Target, a PRC-barrel domain-containing protein from Oceanirhabdus: MYRKYDFMSMEIYNLKGKRLGTVNDICFNFSKNTVVGFTVESAIPFKKNGFIHKNDVIYFNDNMIAKDFGVIEGIPLKNILNMDVYNLDGHIVGIVSDVIIDKELRLVGLVLSGGLLKDIFQGRRIISVKRIILGEENIIYYGKERIMFRNLVHI

Starting design, a 65-residue minibinder: MEEVSKEKMKKLEELLEKHIVALKQIMKFFKSQGIPETEESVSKILRLALSKKTADEIMKEVFGK

In silico complex, binder last:
């Protein structure tokens, strides 16, 4: 399982070994709950911004190997971070602080913060994206919460 | 209460796309909760996902309120 940090600032190279740039943001499709690609801070002269579609990613680990730039699409993670998440009763569940992405680049979960003290003493909540509705300014969660505490070591 | 027609659902999807709201997520919610897709249920969920003004405008355009 991957988090935001695992992708941000990842160096991107093409198949010829040329550096294309660094990962700037992750873009999602919330109808399909998948990564669609990555925005790129371009290393190419006179190209300031790039986009790597997930289908053009050949391999990633510490670095990313990709074919070439495509057309930007999807909803960037920066637009989702810090969104309030409410339940159906209108009570706040938390604030989006991170994402959970699997090795097939599927969006699996959202990591929610309850604030600094709550996060330290109670951990952060993880909610399934299967039970969300992305709203214009907030997220609606209609599942049953499973609290996954950061301090529950090795789980 | 009468379920929303296929034509009105398509119009609803087009309008929601302009506001970055995926009708597919809403329909999945209705299925998961056993809630029929009626004008009332659509109105309630739109008011949670959008501002009141935007939700009311969409409801008026799709359902003629």
């Amino acid at each position: 399982m991957y988090r935001k940090y695992d992708f941000m600032s990842m160096e991107i190279y093409n198949l010829k070994g040329k550096r294309l740039g660094t990962v700037n943001d992750i873009c999602f499709n919330f109808s399909k709950n998948t990564v669609v690609g990555f925005t790129v801070e371009s290393a190419i002269p006179f190209k300031k911004n790039g986009f790597i579609h997930k289908n053009d990613v050949i391999y990633f680990n510490d670095n990313m190997i990709a074919k070439d730039f495509g057309v930007i699409e999807g909803i960037p993670l920066k637009n989702i971070l810090n969104m309030d998440v409410y339940n159906l009763d209108g009570h706040i569940v938390g604030i989006v602080s991170d994402v959970i992405i699997d090795k097939e680049l599927r969006l699996v979960g959202l990591v929610l913060s309850g604030g600094l003290l709550k996060d330290i003493f109670q951990g952060r909540r993880i909610i399934s994206v299967k039970r969300i509705i992305l709203g214009e300014e907030n997220i609606i969660y209609y599942g049953k919460e499973r609290i996954m505490f950061r301090n529950l070591v090795h789980i | 209460m009468e379920e929303v027609s296929k034509e009105k659902m398509k119009k609803l999807e087009e309008l929601l796309e302009k506001h970055i709201v995926a009708l597919k997520q809403i329909m999945k919610f209705f299925k998961s909760q056993g809630i029929p897709e009626t004008e009332e249920s659509v109105s309630k969920i739109l008011r949670l996902a959008l501002s009141k003004k935007t939700a009311d405008e969409i409801m008026k355009e799709v359902f003629g309120k």

The site combined strand residues of the target, including Ile133, Leu134 and Ile140, with loops carrying Phe30, Ser31, Leu88, Gly135, Glu136 and Tyr142. The binder presented its second and third helices and their neighbouring loops, with Gln25, Ile26, Phe29 and Ile45 gathered around the target's Ile133.

All structures and binding effects here were computed, not measured in a laboratory. Each step made one or more swaps in the parent, the best design up to that point, and was compared with it.

## Step 1: positions 21 and 25

Regarding p.Val21Lys with p.Gln25Arg, the binder was predicted to bind much more loosely. In the parent, Val21 sat in a loop against the target's Gly135, while Gln25 in helix 2 hydrogen-bonded to the backbone of target Phe30 and Leu134. The variant could not be placed reliably. Long, charged side chains may have suited these close contacts poorly, but neither swap could be blamed individually.

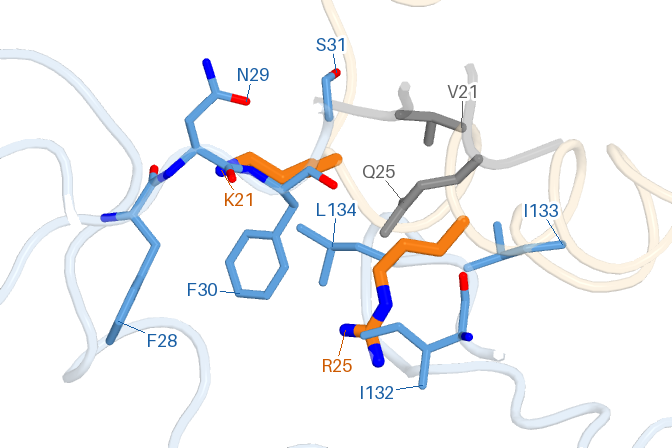
The p.Gln25Arg and p.Val21Lys variant laid onto the parent's pose near target Phe30, Ser31, Ile133 and Leu134, with old side chains gray, new ones orange and target residues blue. Dashes in these pictures mark polar contacts in a single prediction; a bond that most other predictions lack is treated as absent in the text.

## Step 2: position 21

I'd call p.Val21Tyr a heavy loser for predicted binding. With an aromatic ring replacing the valine against the target's Gly135, no dependable pose emerged. Glycine lets a neighbour approach the backbone closely, so there was probably little room for anything as large as tyrosine, or the earlier lysine.

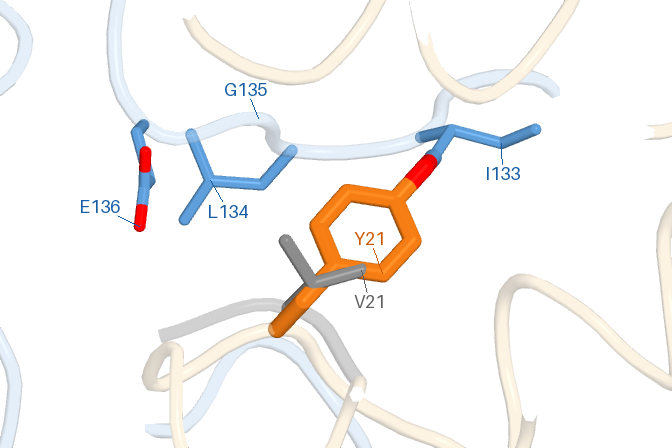
The p.Val21Tyr swap beside target Ile133, Leu134, Gly135 and Glu136.

## Step 3: positions 20 and 50

The model's output for p.Ile20Leu with p.Leu50Ser was severely impaired binding. Both positions lay in binder loops: Ile20 had only grazed the target's Ile75 and Leu134, whereas Leu50 had rested against Glu136. The variant's placement was uncertain. Serine would offer much less packing surface than leucine, a plausible cost, although the swaps were not separated.

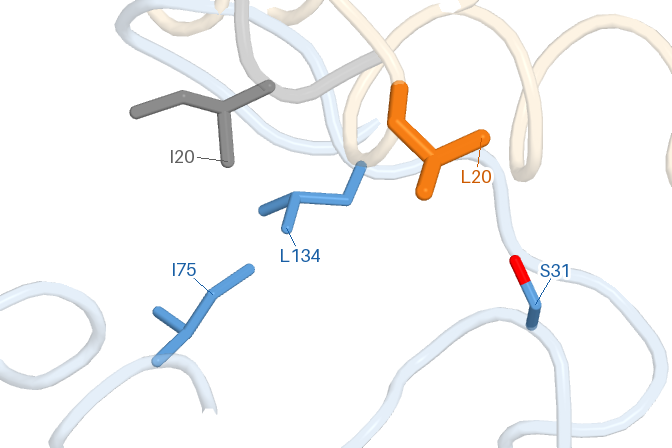
The p.Ile20Leu swap, laid onto the parent's pose, near target Ser31, Ile75 and Leu134.

## Step 4: position 51

With p.Ser51Thr present, the binder's hold was predicted to tighten. Ser51, in the loop after helix 3, had scarcely reached the target's Glu136. Thr51 hydrogen-bonded to it through both backbone and side chain, and packed against Glu137. The binder's Thr54 also gained a hydrogen bond and packing with Glu136.

Threonine keeps serine's hydroxyl and adds a methyl group, which may have steadied the loop in a shape that presented its donors to the carboxylate. This variant became the parent.

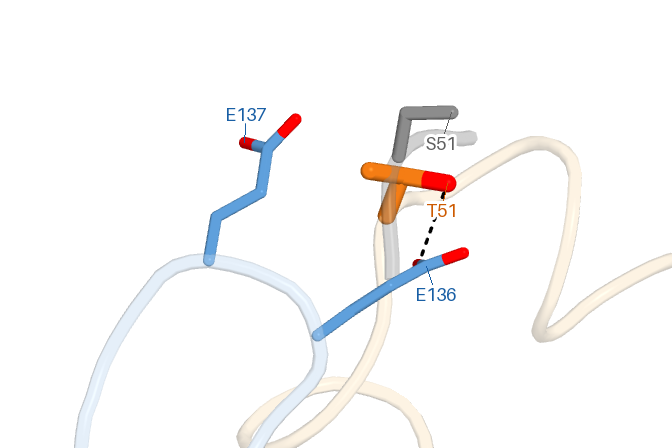
The p.Ser51Thr swap with target Glu136 and Glu137.

## Step 5: positions 44 and 50

As for p.Lys44Tyr with p.Leu50Ser, the computed binding was far looser. Lys44 in helix 3 had leaned on the target's Leu152, and Leu50 on Glu136, but the variant had no trustworthy pose. Both pairs containing p.Leu50Ser had now fared badly, which cast suspicion on losing the leucine without clearing either companion swap.

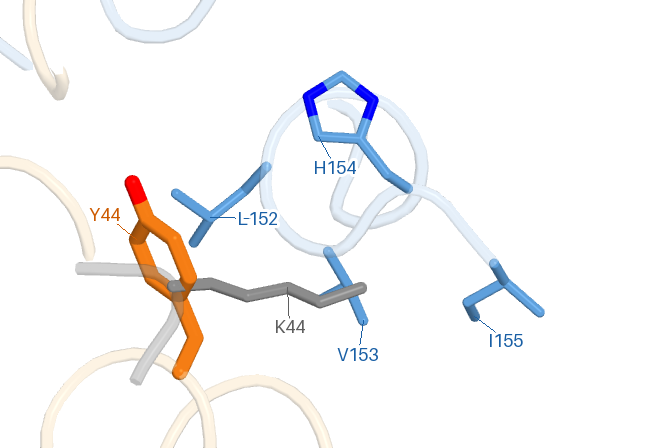
The p.Lys44Tyr swap, laid onto the parent's pose, near target Leu152, Val153, His154 and Ile155.

## Step 6: position 19

I'd count p.His19Asn a loser for modelled binding. His19 in helix 1 had hydrogen-bonded to the target's Glu136, which Asn19 only brushed. Asparagine can donate hydrogen bonds too, but it is shorter and probably lacked the reach.

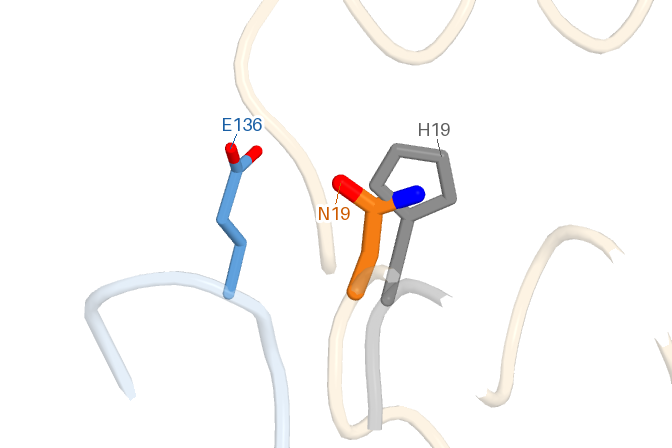
The p.His19Asn swap with target Glu136.

## Step 7: positions 24 and 28

For p.Lys24Val with p.Lys28Arg, the model reported improved binding. Both sat in helix 2. The parent's Lys24 had made only slight contact with the target's Ser31, and Val24 packed against it. Arg28 kept the lysine's light contact with target Lys130 and Tyr142 and extended it to Ser31 and Asn33. Meanwhile, binder Ile20 lost packing on target Ile75.

A compact valine may have fitted against Ser31 better than a flexible lysine, but the credit belonged to the pair. Both swaps were carried forward.

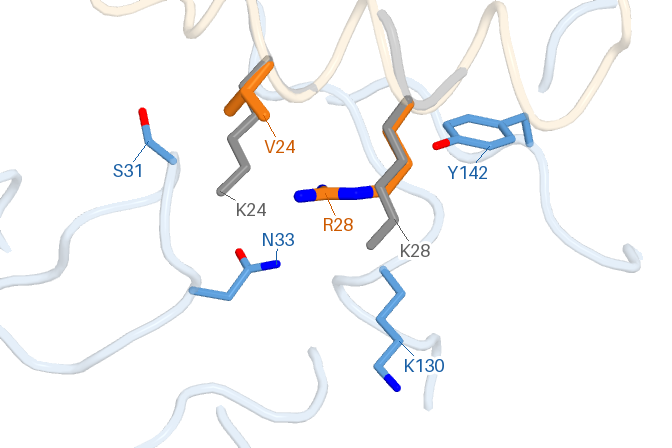
The p.Lys28Arg and p.Lys24Val swaps with target Ser31, Asn33, Lys130 and Tyr142.

## Step 8: positions 24 and 50

Once p.Val24Ile and p.Leu50Ile were in place, the hold was expected to loosen sharply. Val24 had packed against the target's Ser31 and Leu50 against Glu136, and no convincing complex formed in the model without them. Both swaps preserved hydrophobic character, so shape was the likelier problem: the first added a carbon, and the second moved a branch nearer the backbone. Either could have been responsible.

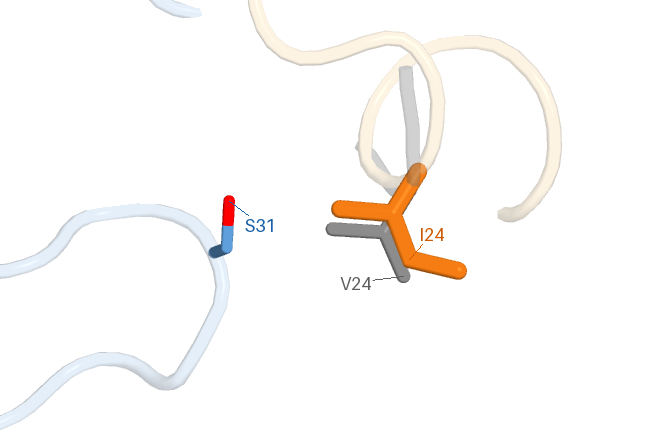
The p.Val24Ile swap with target Ser31.

## Step 9: positions 22 and 29

Regarding p.Ala22Met with p.Phe29Leu, the binder was predicted to bind much less tightly. In the loop, Ala22 had touched the target's Ser31, whereas Met22 lay against Gly135. In helix 2, Leu29 kept phenylalanine's packing on target Ile133 and Tyr142 and made a backbone hydrogen bond to Tyr142, but lost Leu88.

The rest of the interface rearranged. Binder Val21 moved from Gly135 to Phe30, Val24 left Ser31, and His19 lost its bond to Glu136. New contacts, from Gln25 to target Ile132 and from Arg28 to the Ser31 backbone, did not compensate. Enlarging one side chain while shrinking another may have shifted the binder's seating.

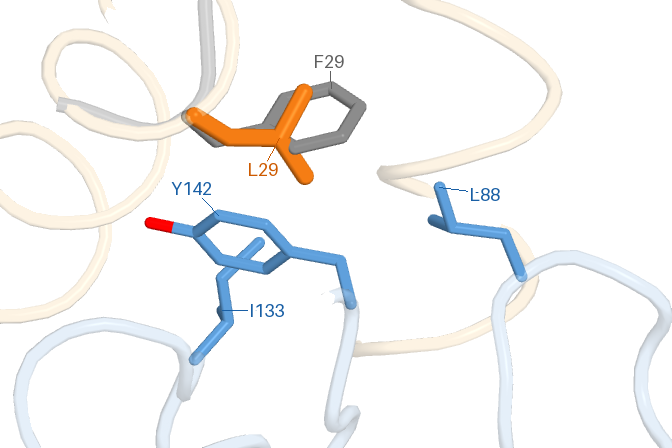
The p.Phe29Leu swap with target Leu88, Ile133 and Tyr142.

## Step 10: position 32

I'd call p.Ser32Asp neutral for predicted binding. Ser32 in helix 2 had barely met the target's Arg131 and Tyr142. Asp32 packed against both and formed a salt bridge with Arg131. The cost of stripping water from the charged groups may have cancelled the attraction. The parent kept its serine.

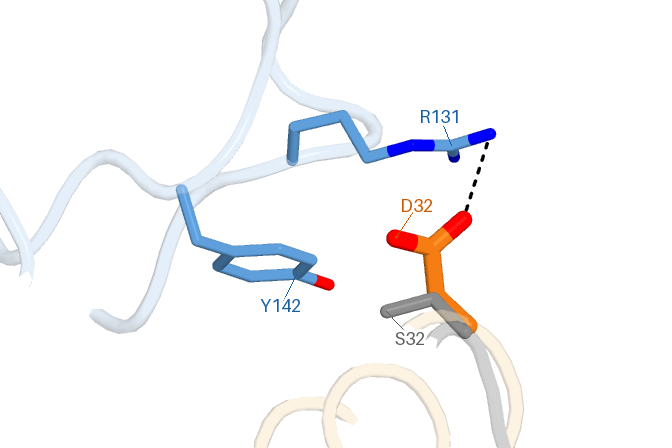
The p.Ser32Asp swap with target Arg131 and Tyr142.

## Step 11: position 57

The model's output for p.Glu57Lys was essentially unaltered binding. Neither side chain at this helix 4 position made lasting contact with the target, which probably explained why reversing the charge mattered so little. The swap was not retained.

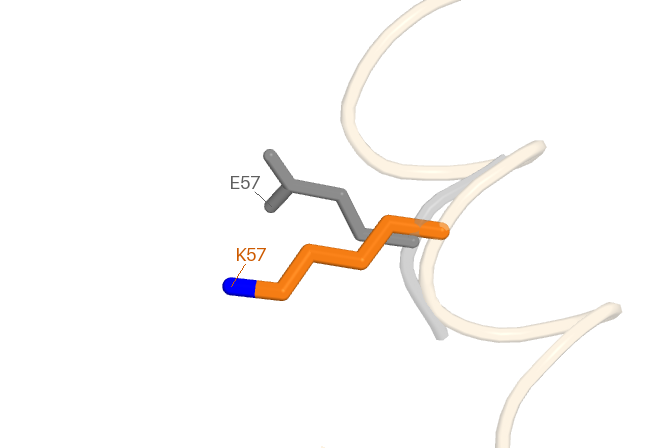
The p.Glu57Lys swap, with no target residue near enough to be drawn.

## Step 12: positions 25 and 49

With p.Gln25Phe and p.Ala49Leu present, the hold was predicted to weaken greatly. Gln25 had bonded to the backbone of target Phe30 and Leu134, while Ala49 in helix 3 shared a backbone-to-backbone hydrogen bond with Glu136. The variant could not be positioned with confidence. A phenyl ring cannot replace an amide's hydrogen bonds, and leucine might have crowded the close backbone approach, but their separate effects remained unknown.

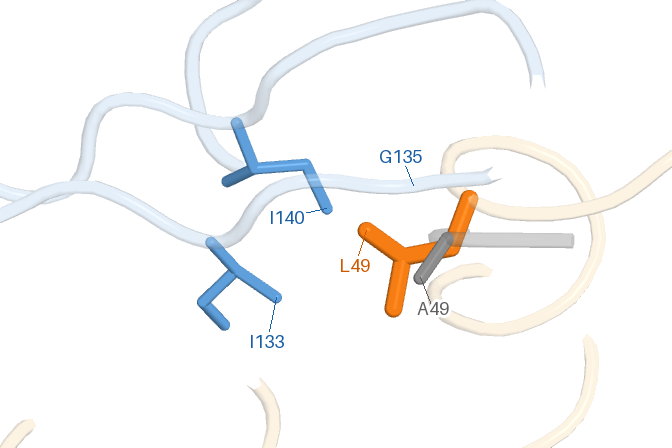
The p.Ala49Leu swap near target Ile133, Gly135 and Ile140.

## Step 13: position 54

As for p.Thr54Ile, the modelled binding was much looser. Thr54 in helix 4 had hydrogen-bonded to the target's Glu136 and packed against it. Ile54, similarly branched but without a hydroxyl, hardly touched it. Binder Thr51 also lost its bonds to Glu136 and its packing on Glu137, suggesting that the two threonines worked as a unit.

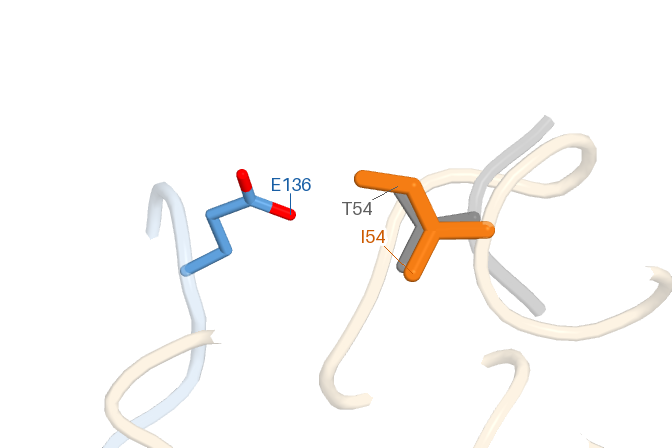
The p.Thr54Ile swap with target Glu136.

## Step 14: positions 26 and 32

I'd judge p.Ile26Val with p.Ser32Asp a loser for computed binding. Val26 in helix 2 still packed on the target's Ile133, Asp32 again paired with Arg131 and lay against Tyr142, and binder Ile20 regained packing on target Ile75. These contacts did not explain the decline. Since p.Ser32Asp alone had been neutral, the likelier cause was the smaller valine filling the space beside Ile133 less well.

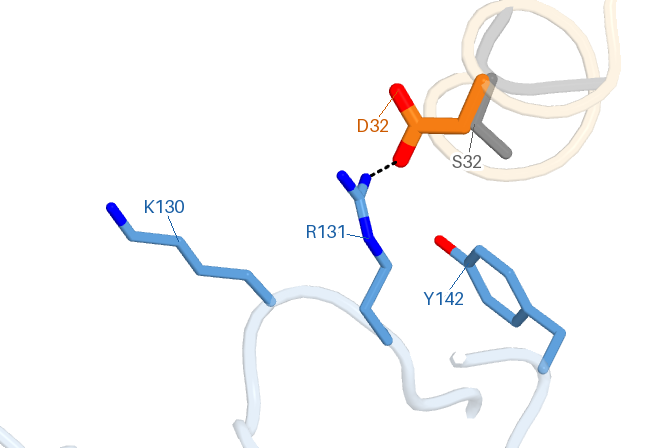
The p.Ser32Asp swap with target Lys130, Arg131 and Tyr142.

## Step 15: position 29

For p.Phe29Leu alone, the model returned severely impaired binding. Phe29 had spanned the target's Leu88, Ile133 and Tyr142, and with leucine there the binder found no reliable pose. The broad, flat ring seemed necessary to cover this hydrophobic patch. This swap could therefore have been enough to account for the loss in step 9.

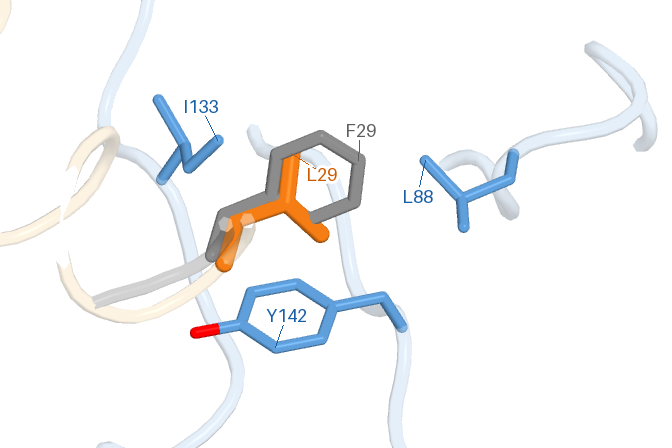
The p.Phe29Leu swap beside target Leu88, Ile133 and Tyr142.

## Step 16: positions 20 and 32

With p.Ile20Gly and p.Ser32Val present, the hold was predicted to tighten greatly. Gly20, like the isoleucine, only skimmed the target's Ile75 and Leu134, and it no longer brushed Gly135. Val32 packed against target Arg131 and Tyr142, which serine had barely reached, and binder Arg28 gained packing on Lys130.

Valine may have covered the tyrosine ring and arginine's aliphatic stem without aspartate's cost in lost hydration, while glycine may have relaxed the loop. Neither was tested alone, and both were kept.

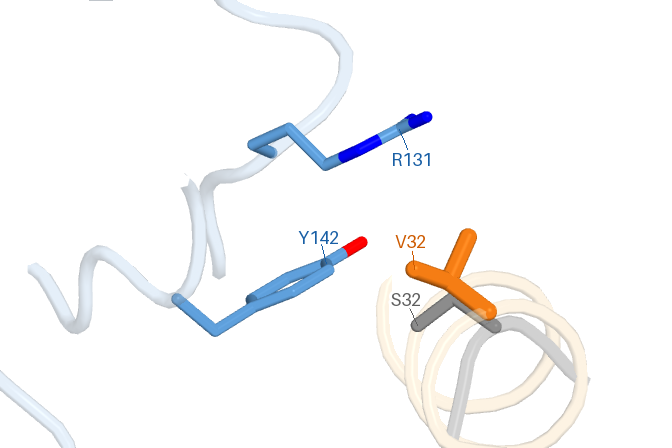
The p.Ser32Val swap with target Arg131 and Tyr142.

## The resulting design

The best design overall came from step 16 and carried p.Ile20Gly, p.Lys24Val, p.Lys28Arg, p.Ser32Val and p.Ser51Thr. It had a confidently modelled interface and was predicted to bind far better than the start.

Final sequence: MEEVSKEKMKKLEELLEKHGVALVQIMRFFKVQGIPETEESVSKILRLALTKKTADEIMKEVFGK

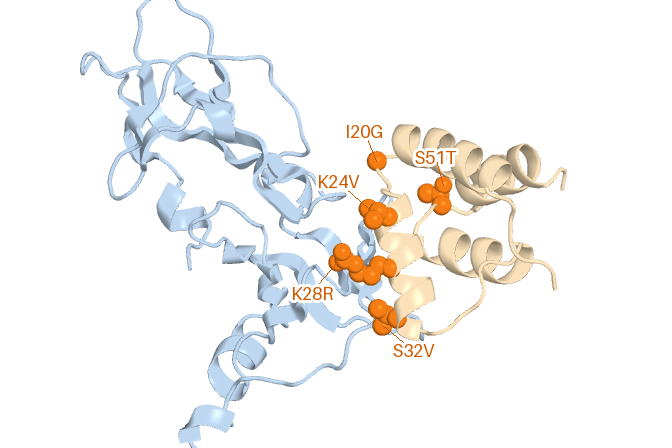
The whole final complex, with the target pale blue, the binder pale orange and side chains that differ from the start shown as orange spheres.

## What this target wants from a binder

The predictions favored a hydrophobic centre around the target's Ile133, with the binder's aromatic Phe29 reaching Leu88 and Tyr142, and isoleucine rather than valine at 26. Binder Ile45 and Leu48, never varied, packed on Ile133 and Ile140. Around this centre, the favored design placed compact side chains: Val21 against target Gly135, Ala22 and Val24 against Ser31, and Val32 against Arg131 and Tyr142. Gly20, Val24, Arg28 and Val32 were supported only as members of pairs.

At the target's Glu136, the predictions favored hydrogen-bond donors with the right reach, namely binder His19, Thr51 and Thr54, backed by the Ala49 backbone and Leu50 packing. Gln25 supplied an amide for the target's backbone. Every variant that replaced Gln25 or Leu50 fared badly, though each also carried another swap.

The predictions argued against bulk at binder position 21, a smaller side chain at 29, a shorter donor at 19 and removal of the hydroxyl at 54. A salt bridge from position 32 and a charge reversal at 57 brought no predicted gain.